The target was an ATP synthase F1 complex delta/epsilon subunit N-terminal domain-containing protein from the Microgenomates group, with the sequence: MDTLQVRIVSPKGEVFKGEATAVSSRNSVGNFDILPQHANFVTLVRSEKIVVRLISGKAVEFKYDLAIVHAGLGKVDIYTDVPEEMTAK

The starting binder was an antibody Fv: VH: QVQLQQSGAELVRPGASVTLSCKASGYSITDLIMHWVKQTPVHGLEWIGTIIPNIGRTAYNQKFKGKAILTAGKSSSTAYMELRSLTSEDSAVYYCTGIIGDSEYWGQGTLVTVSA VL: DVVMTQTPLSLPVSLGDQASISCRSSQSLVDSNGNINLHWYLQKPGQSPNLLIYKVSNRYSGVPDRFSGSGSGTDFTLKISRVEAEDLGVYFCSQNRPMPLTFGGGTKLEIK

Computed backbone of the complex, before any changes:
């Protein structure tokens, strides 16, 4: 079955790496889910839980003041602890 | 083996521009966050800016906005820094640096000399 | 911007001496997770900076146990219990949160 390769990366290193079936959170528009076969996108998550559902069935939760979530090519890369300036294109 | 390999020394004239490169070998640049740092005897180490090559997002020290432009080529696994409108104040050693896994890597530095 | 102030600027020693380098930040370096984002680097002659200590007291991989870091709040110290020739160079403290990233002015460890 299709899965997601999830990484959480900060300027000071990789916080998390794992294989998952879904990533769920909330942005300024509302709740969202990232599943395998997702479209490419970038979104911002501010002080909301990011839930990573592992292939084991367990869910792991993360929370950051600011996270940039990039979904694409079967990957979810989550950038934490980055300058606010990076939220602008 | 992971390395950040920087381009060679530059001798340039005032008013010109120069582009420095930093190639990630042994690892994909898309998997890291990269910083650029200036070093001079007078000011020591100064952060110029940061790029996330995978998504092209950048942040700059206010001191270097308009002076430095950070970009990256994902297929070449290379980060770039353009320095514009060079003056003698831009003469320095410039480093790229980033963390891959649990290890911090620095390029070897690129000397830029701005001379009339 | 967070100002990082190092003392002394120059620290002459004999091999085998104990050395102590101070770094003071202009504001707290504690992040929302309780981490203290103060780091130490050594730049040996002709080299780029090399990480020694991260988050106050954690030795980076391959760093000898004669190096130790301590401190809290805004006052931090790097100690070298017995200086060896390979320890000579310029030491920098740095912080990477809050932004912008800032560095201390450096302390040159050199032979008397």
């Amino acid at each position: 079955m299709d899965t997601l390769q999830v990484r959480i990366v900060s300027p000071k290193g990789e916080v998390f790496k794992g294989e998952a079936t879904a990533v769920s959170s909330r942005n300024s528009v509302g709740n969202f889910d990232i599943l395998p076969q997702h479209a490419n996108f970038v979104t911002l998550v501010r002080s909301e839980k990011i839930v990573v559902r592992l292939i084991s069935g367990k869910a792991v939760e993360f929370k950051y003041d600011l996270a940039i979530v990039h979904a694409g090519l079967g990957k979810v890369d989550i950038y934490t602890d980055v300058p606010e300036e990076m939220t602008a294109k | 083996q992971v390395q950040l390999q920087q381009s060679g020394a530059e001798l340039v004239r005032p008013g010109a521009s120069v582009t420095l490169s930093c190639k990630a070998s042994g690892y994909s640049i898309t998997d890291l966050i990269m910083h650029w740092v200036k070093q001079t005897p007078v000011h020591g180490l100064e952060w110029i800016g940061t790029i996330i090559p995978n998504i092209g997002r950048t942040a700059y020290n206010q001191k270097f906005k308009g002076k430095a432009i950070l970009t990256a080529g994902k297929s070449s696994s290379t980060a770039y820094m353009e320095l514009r409108s060079l003056t003698s104040e831009d003469s320095a050693v410039y480093y790229c640096t980033g963390i891959i896994g649990d290890s911090e890597y620095w390029g070897q530095g690129t000397l830029v000399t701005v001379s009339a | 911007d967070v100002v990082m102030t190092q003392t002394p600027l120059s620290l002459p020693v004999s091999l085998g001496d104990q050395a102590s380098i101070s770094c003071r930040s202009s504001q707290s370096l504690v992040d929302s997770n309780g981490n203290i984002n103060l780091h130490w680097y050594l730049q040996k002659p002709g080299q780029s900076p090399n990480l020694l200590i991260y988050k106050v007291s954690n030795r980076y991989s391959g760093v000898p146990d004669r190096f130790s870091g301590s401190g809290s709040g805004t006052d931090f110290t790097l100690k070298i219990s017995r200086v060896e020739a390979e320890d000579l160079g310029v030491y920098f403290c740095s912080q990477n949160r809050p932004m912008p990233l800032t560095f201390g002015g450096g302390t040159k460890l050199e032979i008397k």

The site comprised a target loop from Ser10 to Glu14, a strand surface bearing Ile68, His70, Asp77 and Tyr79, and the C-terminal stretch from Asp81 to Lys89. All structures and binding effects described here were computed, and none was measured. Binder residues are marked HC (heavy chain) or LC (light chain) and numbered sequentially along each chain; unmarked residues belong to the target. Each step was made on, and compared with, the best design so far.

The first step combined HC Ile99Val and HC Gly101Phe in CDR-H3, where the isoleucine lay against Lys12 and Gly13 and the glycine grazed Glu14. Predicted binding was essentially unchanged, and the starting design was retained. Valine kept the same contacts, while phenylalanine formed a backbone hydrogen bond with Glu14, suggesting that its ring added little.

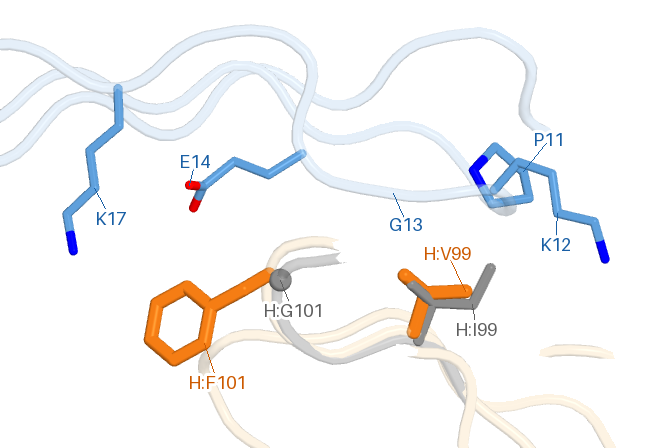
HC Ile99Val and HC Gly101Phe near Lys12, Gly13 and Glu14, with old side chains gray, new ones orange and target residues blue. Each close-up shows one of several predicted models, with close polar atoms joined by dashes; some don't hold up in repeat predictions, and the text doesn't count them.

HC Asn54Leu and HC Arg57Phe followed in CDR-H2. The asparagine had hydrogen-bonded to His70, Asp77 and Tyr79; the arginine had bonded to the backbone of Met86 and Thr87 and touched Lys89. The pair was predicted to weaken binding greatly. No reliable pose emerged, although neither hydrophobic side chain could have reproduced those bonds.

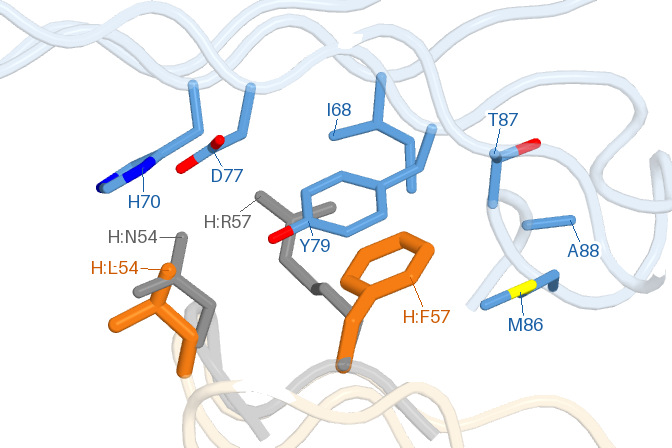
HC Asn54Leu and HC Arg57Phe with His70, Asp77, Tyr79 and Met86.

HC Ala59Ser altered a residue nestled against Pro83, Glu85 and Met86, and was paired with HC Gly101Tyr beside Glu14. Predicted binding was reduced. Serine added a hydrogen bond to Glu85 and tyrosine reached Glu14 and Lys17, but packing was lost between HC Ile99 and Gly13 and between LC Arg97 and Asp81, which may have outweighed the additions.

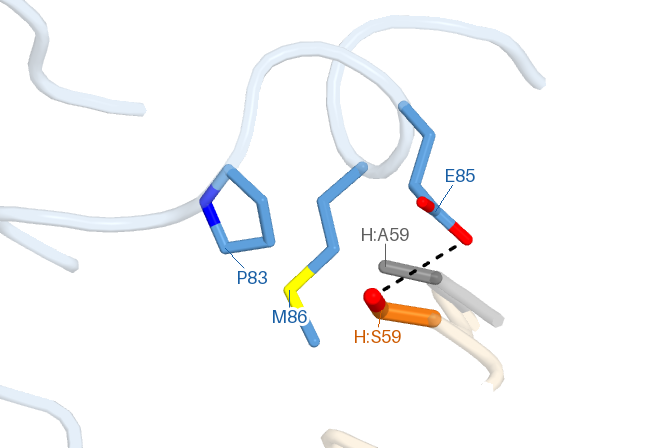
HC Ala59Ser beside Pro83, Glu85 and Met86.

The next step joined HC Ile52Trp, at a residue resting on Tyr79 and Met86, with HC Arg57Ile, at the contact with the Met86 and Thr87 backbone. A large predicted loss resulted, and the complex could not be modelled with confidence. Tryptophan may have been too bulky, and isoleucine offered no side-chain hydrogen bond donor.

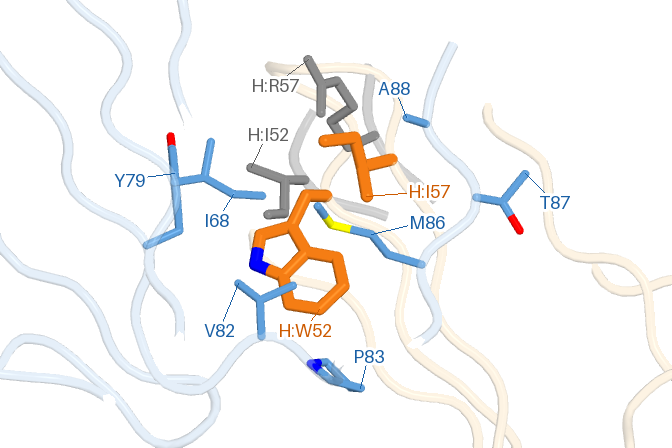
HC Ile52Trp and HC Arg57Ile with Tyr79, Met86 and Thr87.

HC Thr50Gln and HC Arg57Lys changed two residues that both touched Met86. Together they were predicted to destabilize the complex. Glutamine additionally reached Pro83, lysine bonded to the backbone of Ala88 instead of Met86 and Thr87, and HC Ile33 lost contact with Val9 and Ser10. The longer glutamine may have disturbed the neighbouring packing.

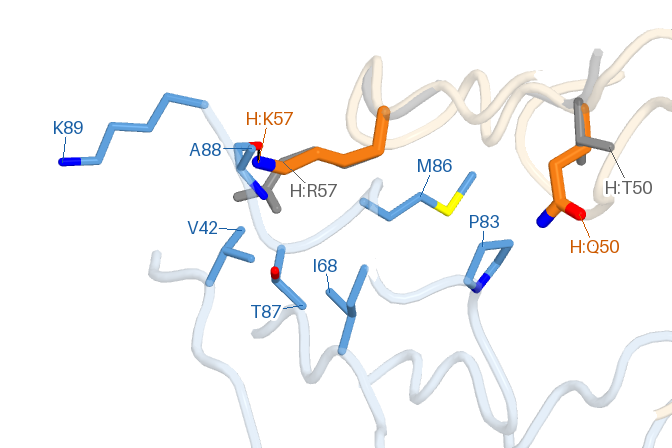
HC Thr50Gln and HC Arg57Lys near Pro83, Met86 and Ala88.

HC Asp31Met, at a CDR-H1 residue whose backbone bonded to Arg7, was tried with HC Arg57His, at the contact with Met86 and Thr87. Predicted binding was sharply reduced. Methionine lay against Arg7 without the hydrogen bond, and histidine kept only the bond to Met86, probably because it lacked arginine's reach.

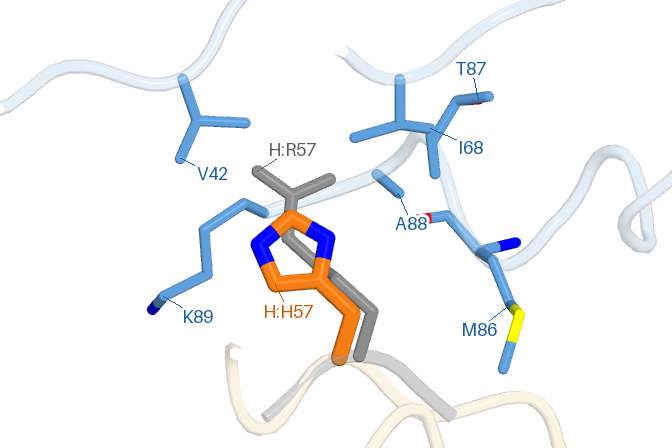
HC Arg57His with Met86, Thr87 and Lys89.

HC Ile33Trp and HC Ala59Lys came next. The isoleucine had contacted Val9, Ser10, Pro11 and Tyr79, and the alanine Pro83, Glu85 and Met86. This combination was predicted to be strongly deleterious. No dependable pose was obtained, but crowding by either larger side chain was plausible.

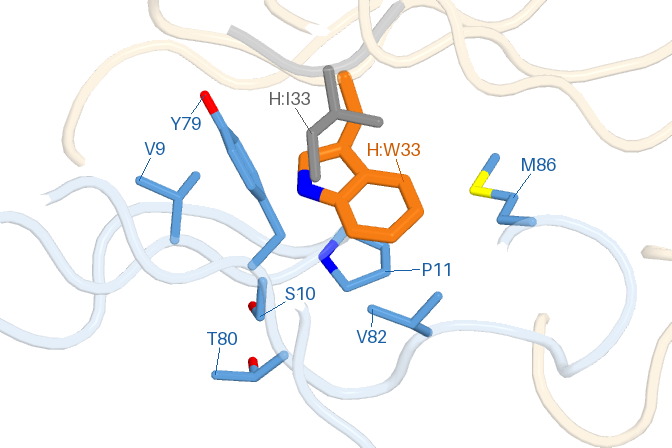
HC Ile33Trp with Val9, Ser10, Pro11 and Tyr79.

HC Ile100Phe, at a position without stable target contact, was combined with LC Asn96Tyr in CDR-L3, where the asparagine only brushed Lys12. Predicted binding was improved, and this became the best design so far. The tyrosine packed against Pro11 and Lys12, whereas the phenylalanine found no lasting partner. An aromatic ring suits proline and the aliphatic part of lysine, making tyrosine the likelier contributor, although it was not tested alone.

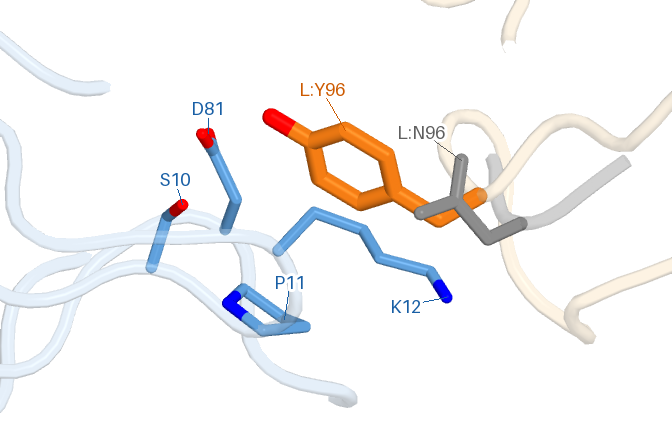
LC Asn96Tyr beside Pro11 and Lys12.

On this background, HC Ile33Leu and HC Ala59Pro revisited the contacts with Val9 to Pro11 and with Pro83, Glu85 and Met86, respectively. They were predicted to destabilize the complex severely, and the binder could not be placed reliably. Proline may have distorted the CDR-H2 backbone, though no contacts were available to support this.

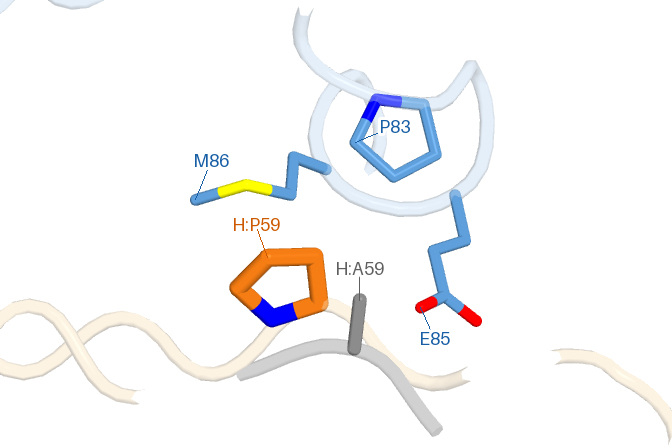
HC Ala59Pro with Pro83, Glu85 and Met86.

HC Asn54Glu and HC Arg57Tyr replaced the hydrogen-bonding partners of His70, Asp77 and Tyr79 and of the Met86 backbone. The predicted loss was large. Glutamate merely touched His70, perhaps repelled by Asp77, and tyrosine turned to Ile68 and the Pro83 backbone. Met86 also lost its packing with HC Thr50 and HC Ile52, which probably added to the cost.

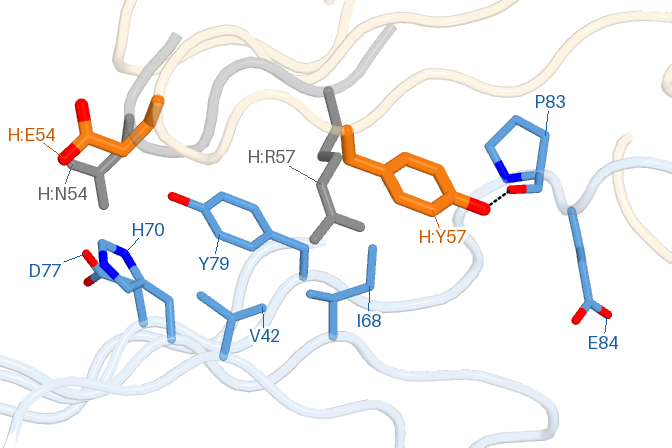
HC Asn54Glu and HC Arg57Tyr with Ile68, His70, Asp77 and Pro83.

Within CDR-H1, HC Asp31Asn and HC Ile33Thr altered the residue bonded to Arg7 and the one covering Val9 to Pro11 and Tyr79. The pair was predicted to weaken binding. Both new residues made only glancing contacts. Either the loss of negative charge near Arg7 or the smaller hydrophobic surface could have been responsible.

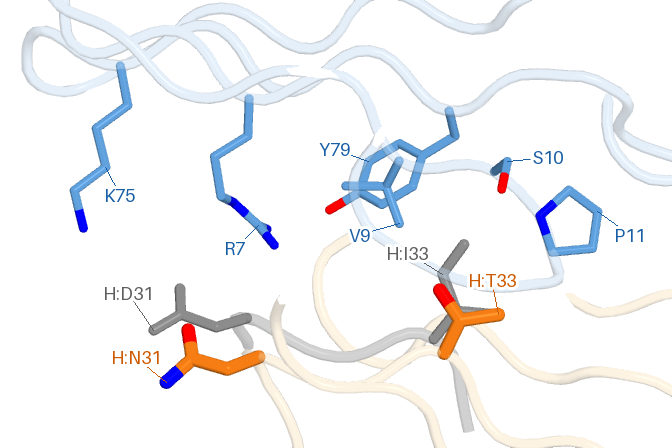
HC Asp31Asn and HC Ile33Thr near Arg7, Val9 and Tyr79.

HC Ile51Met, at a residue marginally touching Met86, accompanied HC Ile55Thr, at one lying across His70 and Tyr79. Predicted binding was greatly reduced. Methionine remained peripheral, while threonine kept His70 but lost Tyr79. This aromatic surface may need a larger hydrophobic partner, although an effect of methionine within the binder could not be excluded.

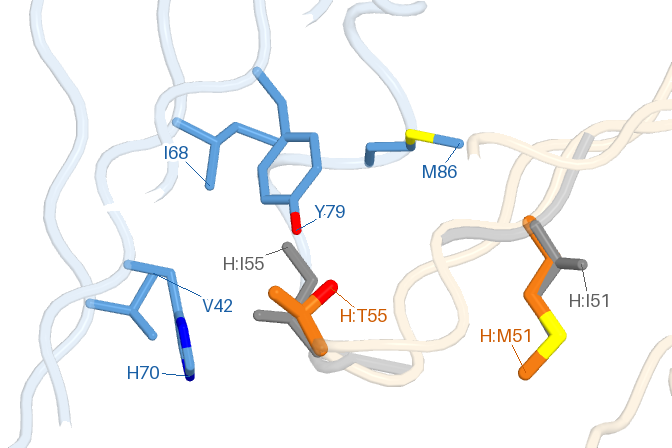
HC Ile51Met and HC Ile55Thr with His70, Tyr79 and Met86.

HC Ile52Leu changed the branching of a residue packed against Tyr79 and Met86, and HC Thr58Asn replaced one skimming Glu85 and Met86. The step was predicted to be deleterious. Both positions kept their partners, so local contacts did not explain the result; elsewhere, LC Arg97 lost a salt bridge with Asp65.

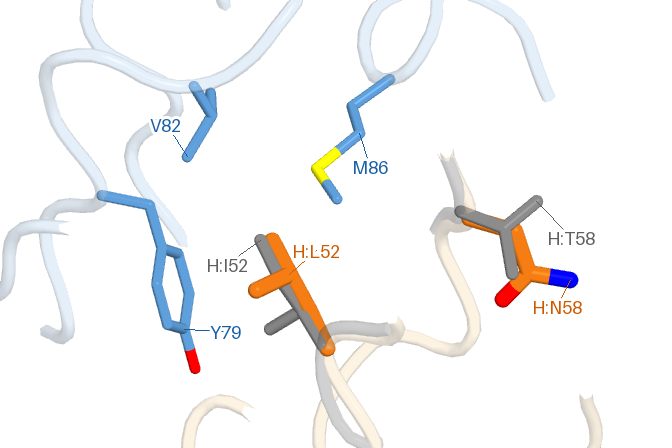
HC Ile52Leu and HC Thr58Asn with Tyr79, Val82 and Met86.

HC Thr50Pro, at a contact with Met86, was then paired with HC Ile55Leu, at the contact with His70 and Tyr79. The combination was predicted to be neutral and was not kept. Proline touched Pro83 as well as Met86, and leucine retained both aromatic partners, consistent with a need for hydrophobic bulk there. HC Asn54 lost its bonds to Asp77 and Tyr79, possibly offset by a new bond from LC Tyr96 to the Asp81 backbone.

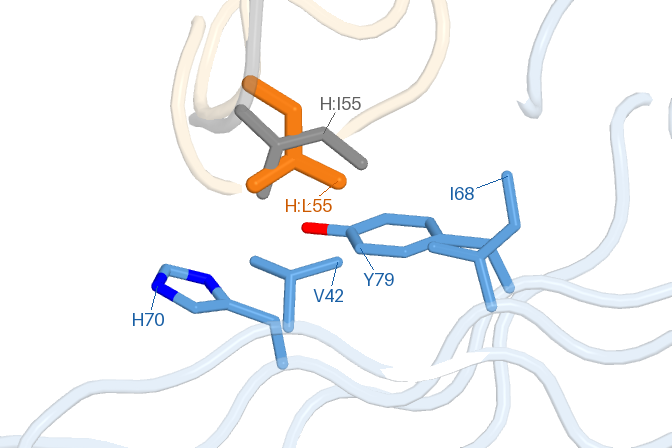
HC Ile55Leu beside Ile68, His70 and Tyr79.

HC Ile33Thr, at the contact with Val9 to Pro11 and Tyr79, recurred with LC Met99Phe, where methionine had rested on Pro83. This pair was predicted to strengthen binding and was carried forward. Phenylalanine spanned Pro11, Val82 and Pro83, linking two segments of the site, while threonine made only faint contacts. Because the threonine had earlier been part of a predicted loss, the aromatic ring was the more plausible source of the gain.

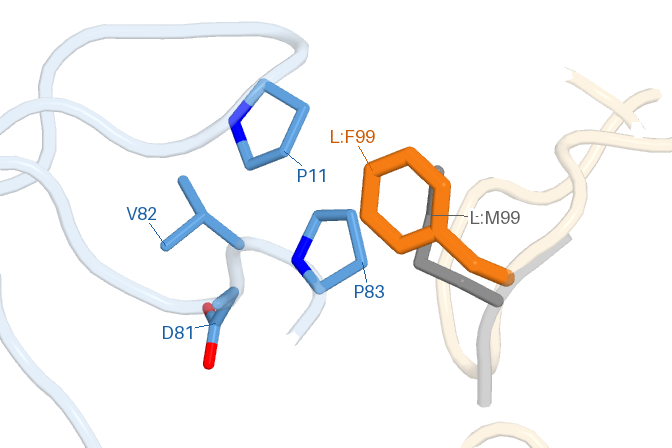
LC Met99Phe with Pro11, Val82 and Pro83.

HC Arg57Lys, at the contact with Met86, Thr87 and Ala88, was next combined with LC His39Tyr, at a residue flanking Lys12. Predicted binding was about the same, leaving the best design so far in place. Tyrosine preserved the Lys12 contact, and lysine again touched Met86 and bonded to the Ala88 backbone. A long, positively charged donor thus appeared tolerable in place of arginine, at least in this setting.

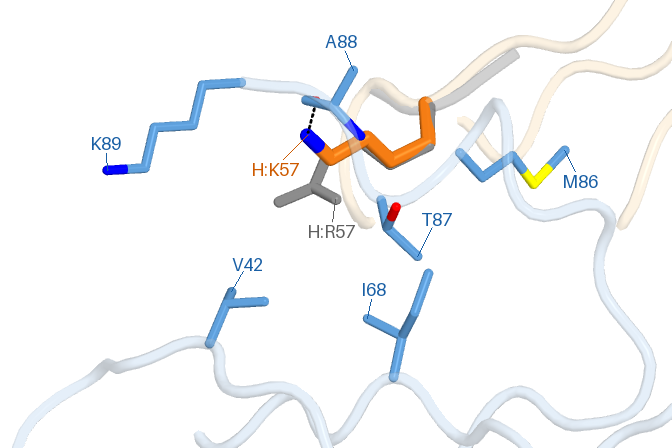
HC Arg57Lys near Met86, Thr87 and Ala88.

LC Asn37Gln in CDR-L1 and LC Pro98Lys in CDR-L3 replaced residues with no persistent target contact. They gave a predicted gain, and both were retained. Glutamine only grazed Ser10 and Lys12, and lysine made no steady contact, so the effect was probably indirect, perhaps through loop conformation. New packing joined LC Asp31 to Asp81, LC Ser32 to Tyr64 and HC Ile99 to Gly13, although HC Gly101 lost a backbone bond to Glu14 and LC Arg97 its packing with Asp81.

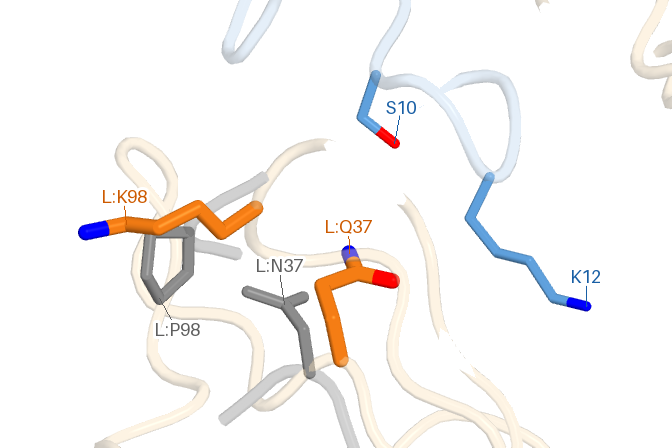
LC Asn37Gln and LC Pro98Lys with Ser10 and Lys12.

HC Asp31His and HC Ala59Pro changed an aspartate that bonded to Arg7 and now formed a salt bridge with Lys75, and the alanine against Pro83, Glu85 and Met86. They were predicted to weaken binding markedly. Neither new residue held a target contact, the pose shifted, and CDR-H2 lost interactions with His70, Met86 and Thr87. Backbone strain from proline and removal of the salt bridge may both have contributed.

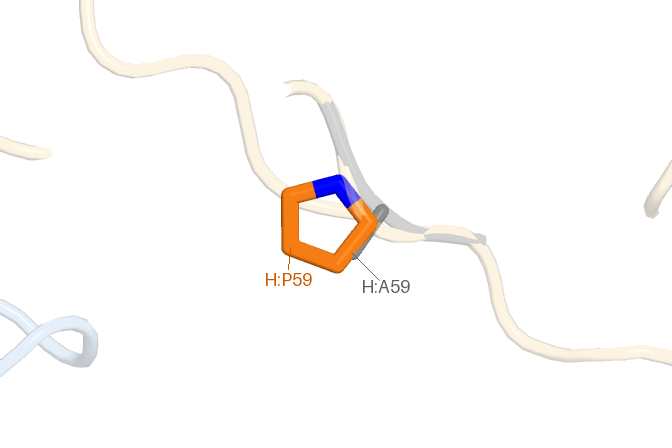
HC Ala59Pro, with the previous binder superimposed on the new pose.

The best design overall carried HC Ile33Thr, HC Ile100Phe, LC Asn37Gln, LC Asn96Tyr, LC Pro98Lys and LC Met99Phe. Its interface was modelled with confidence, and its predicted binding was greatly improved over the start.

Its sequence was: VH: QVQLQQSGAELVRPGASVTLSCKASGYSITDLTMHWVKQTPVHGLEWIGTIIPNIGRTAYNQKFKGKAILTAGKSSSTAYMELRSLTSEDSAVYYCTGIFGDSEYWGQGTLVTVSA VL: DVVMTQTPLSLPVSLGDQASISCRSSQSLVDSNGNIQLHWYLQKPGQSPNLLIYKVSNRYSGVPDRFSGSGSGTDFTLKISRVEAEDLGVYFCSQYRKFPLTFGGGTKLEIK

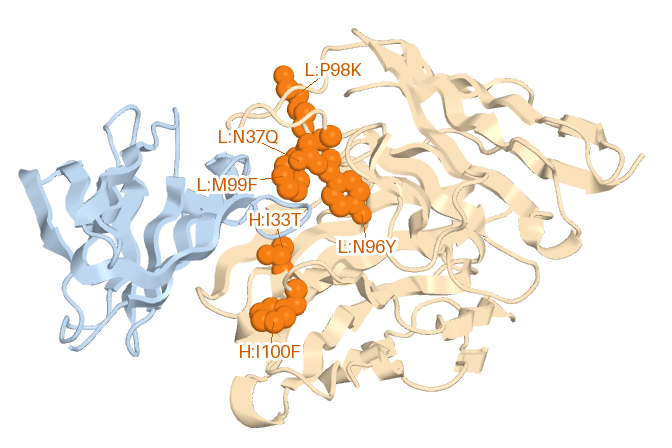
The final complex, with the target pale blue, the binder pale orange and the substituted side chains as orange spheres.

Because substitutions came in pairs, the preferences of single positions remained inferences. The predictions favored preserving CDR-H2: isoleucine at HC 52 against Tyr79 and Met86, asparagine at HC 54 for His70, Asp77 and Tyr79, isoleucine or leucine at HC 55, a long cationic donor at HC 57 for the C-terminal backbone, and a small alanine at HC 59. They also favored aspartate at HC 31 near Arg7 and Lys75. The salt bridges from HC Lys65 to Glu85, HC Glu104 to Lys12 and LC Arg97 to Asp81 were present in the final design but were never probed directly.

Every predicted gain included a light-chain substitution, and the clearest new contacts came from aromatic rings at LC 96 and LC 99 over Pro11, Lys12 and Pro83. The predictions disfavored combinations that placed rings or isoleucine at HC 57, leucine or glutamate at HC 54, tryptophan or leucine at HC 33 or HC 52, threonine at HC 55, or serine, lysine or proline at HC 59.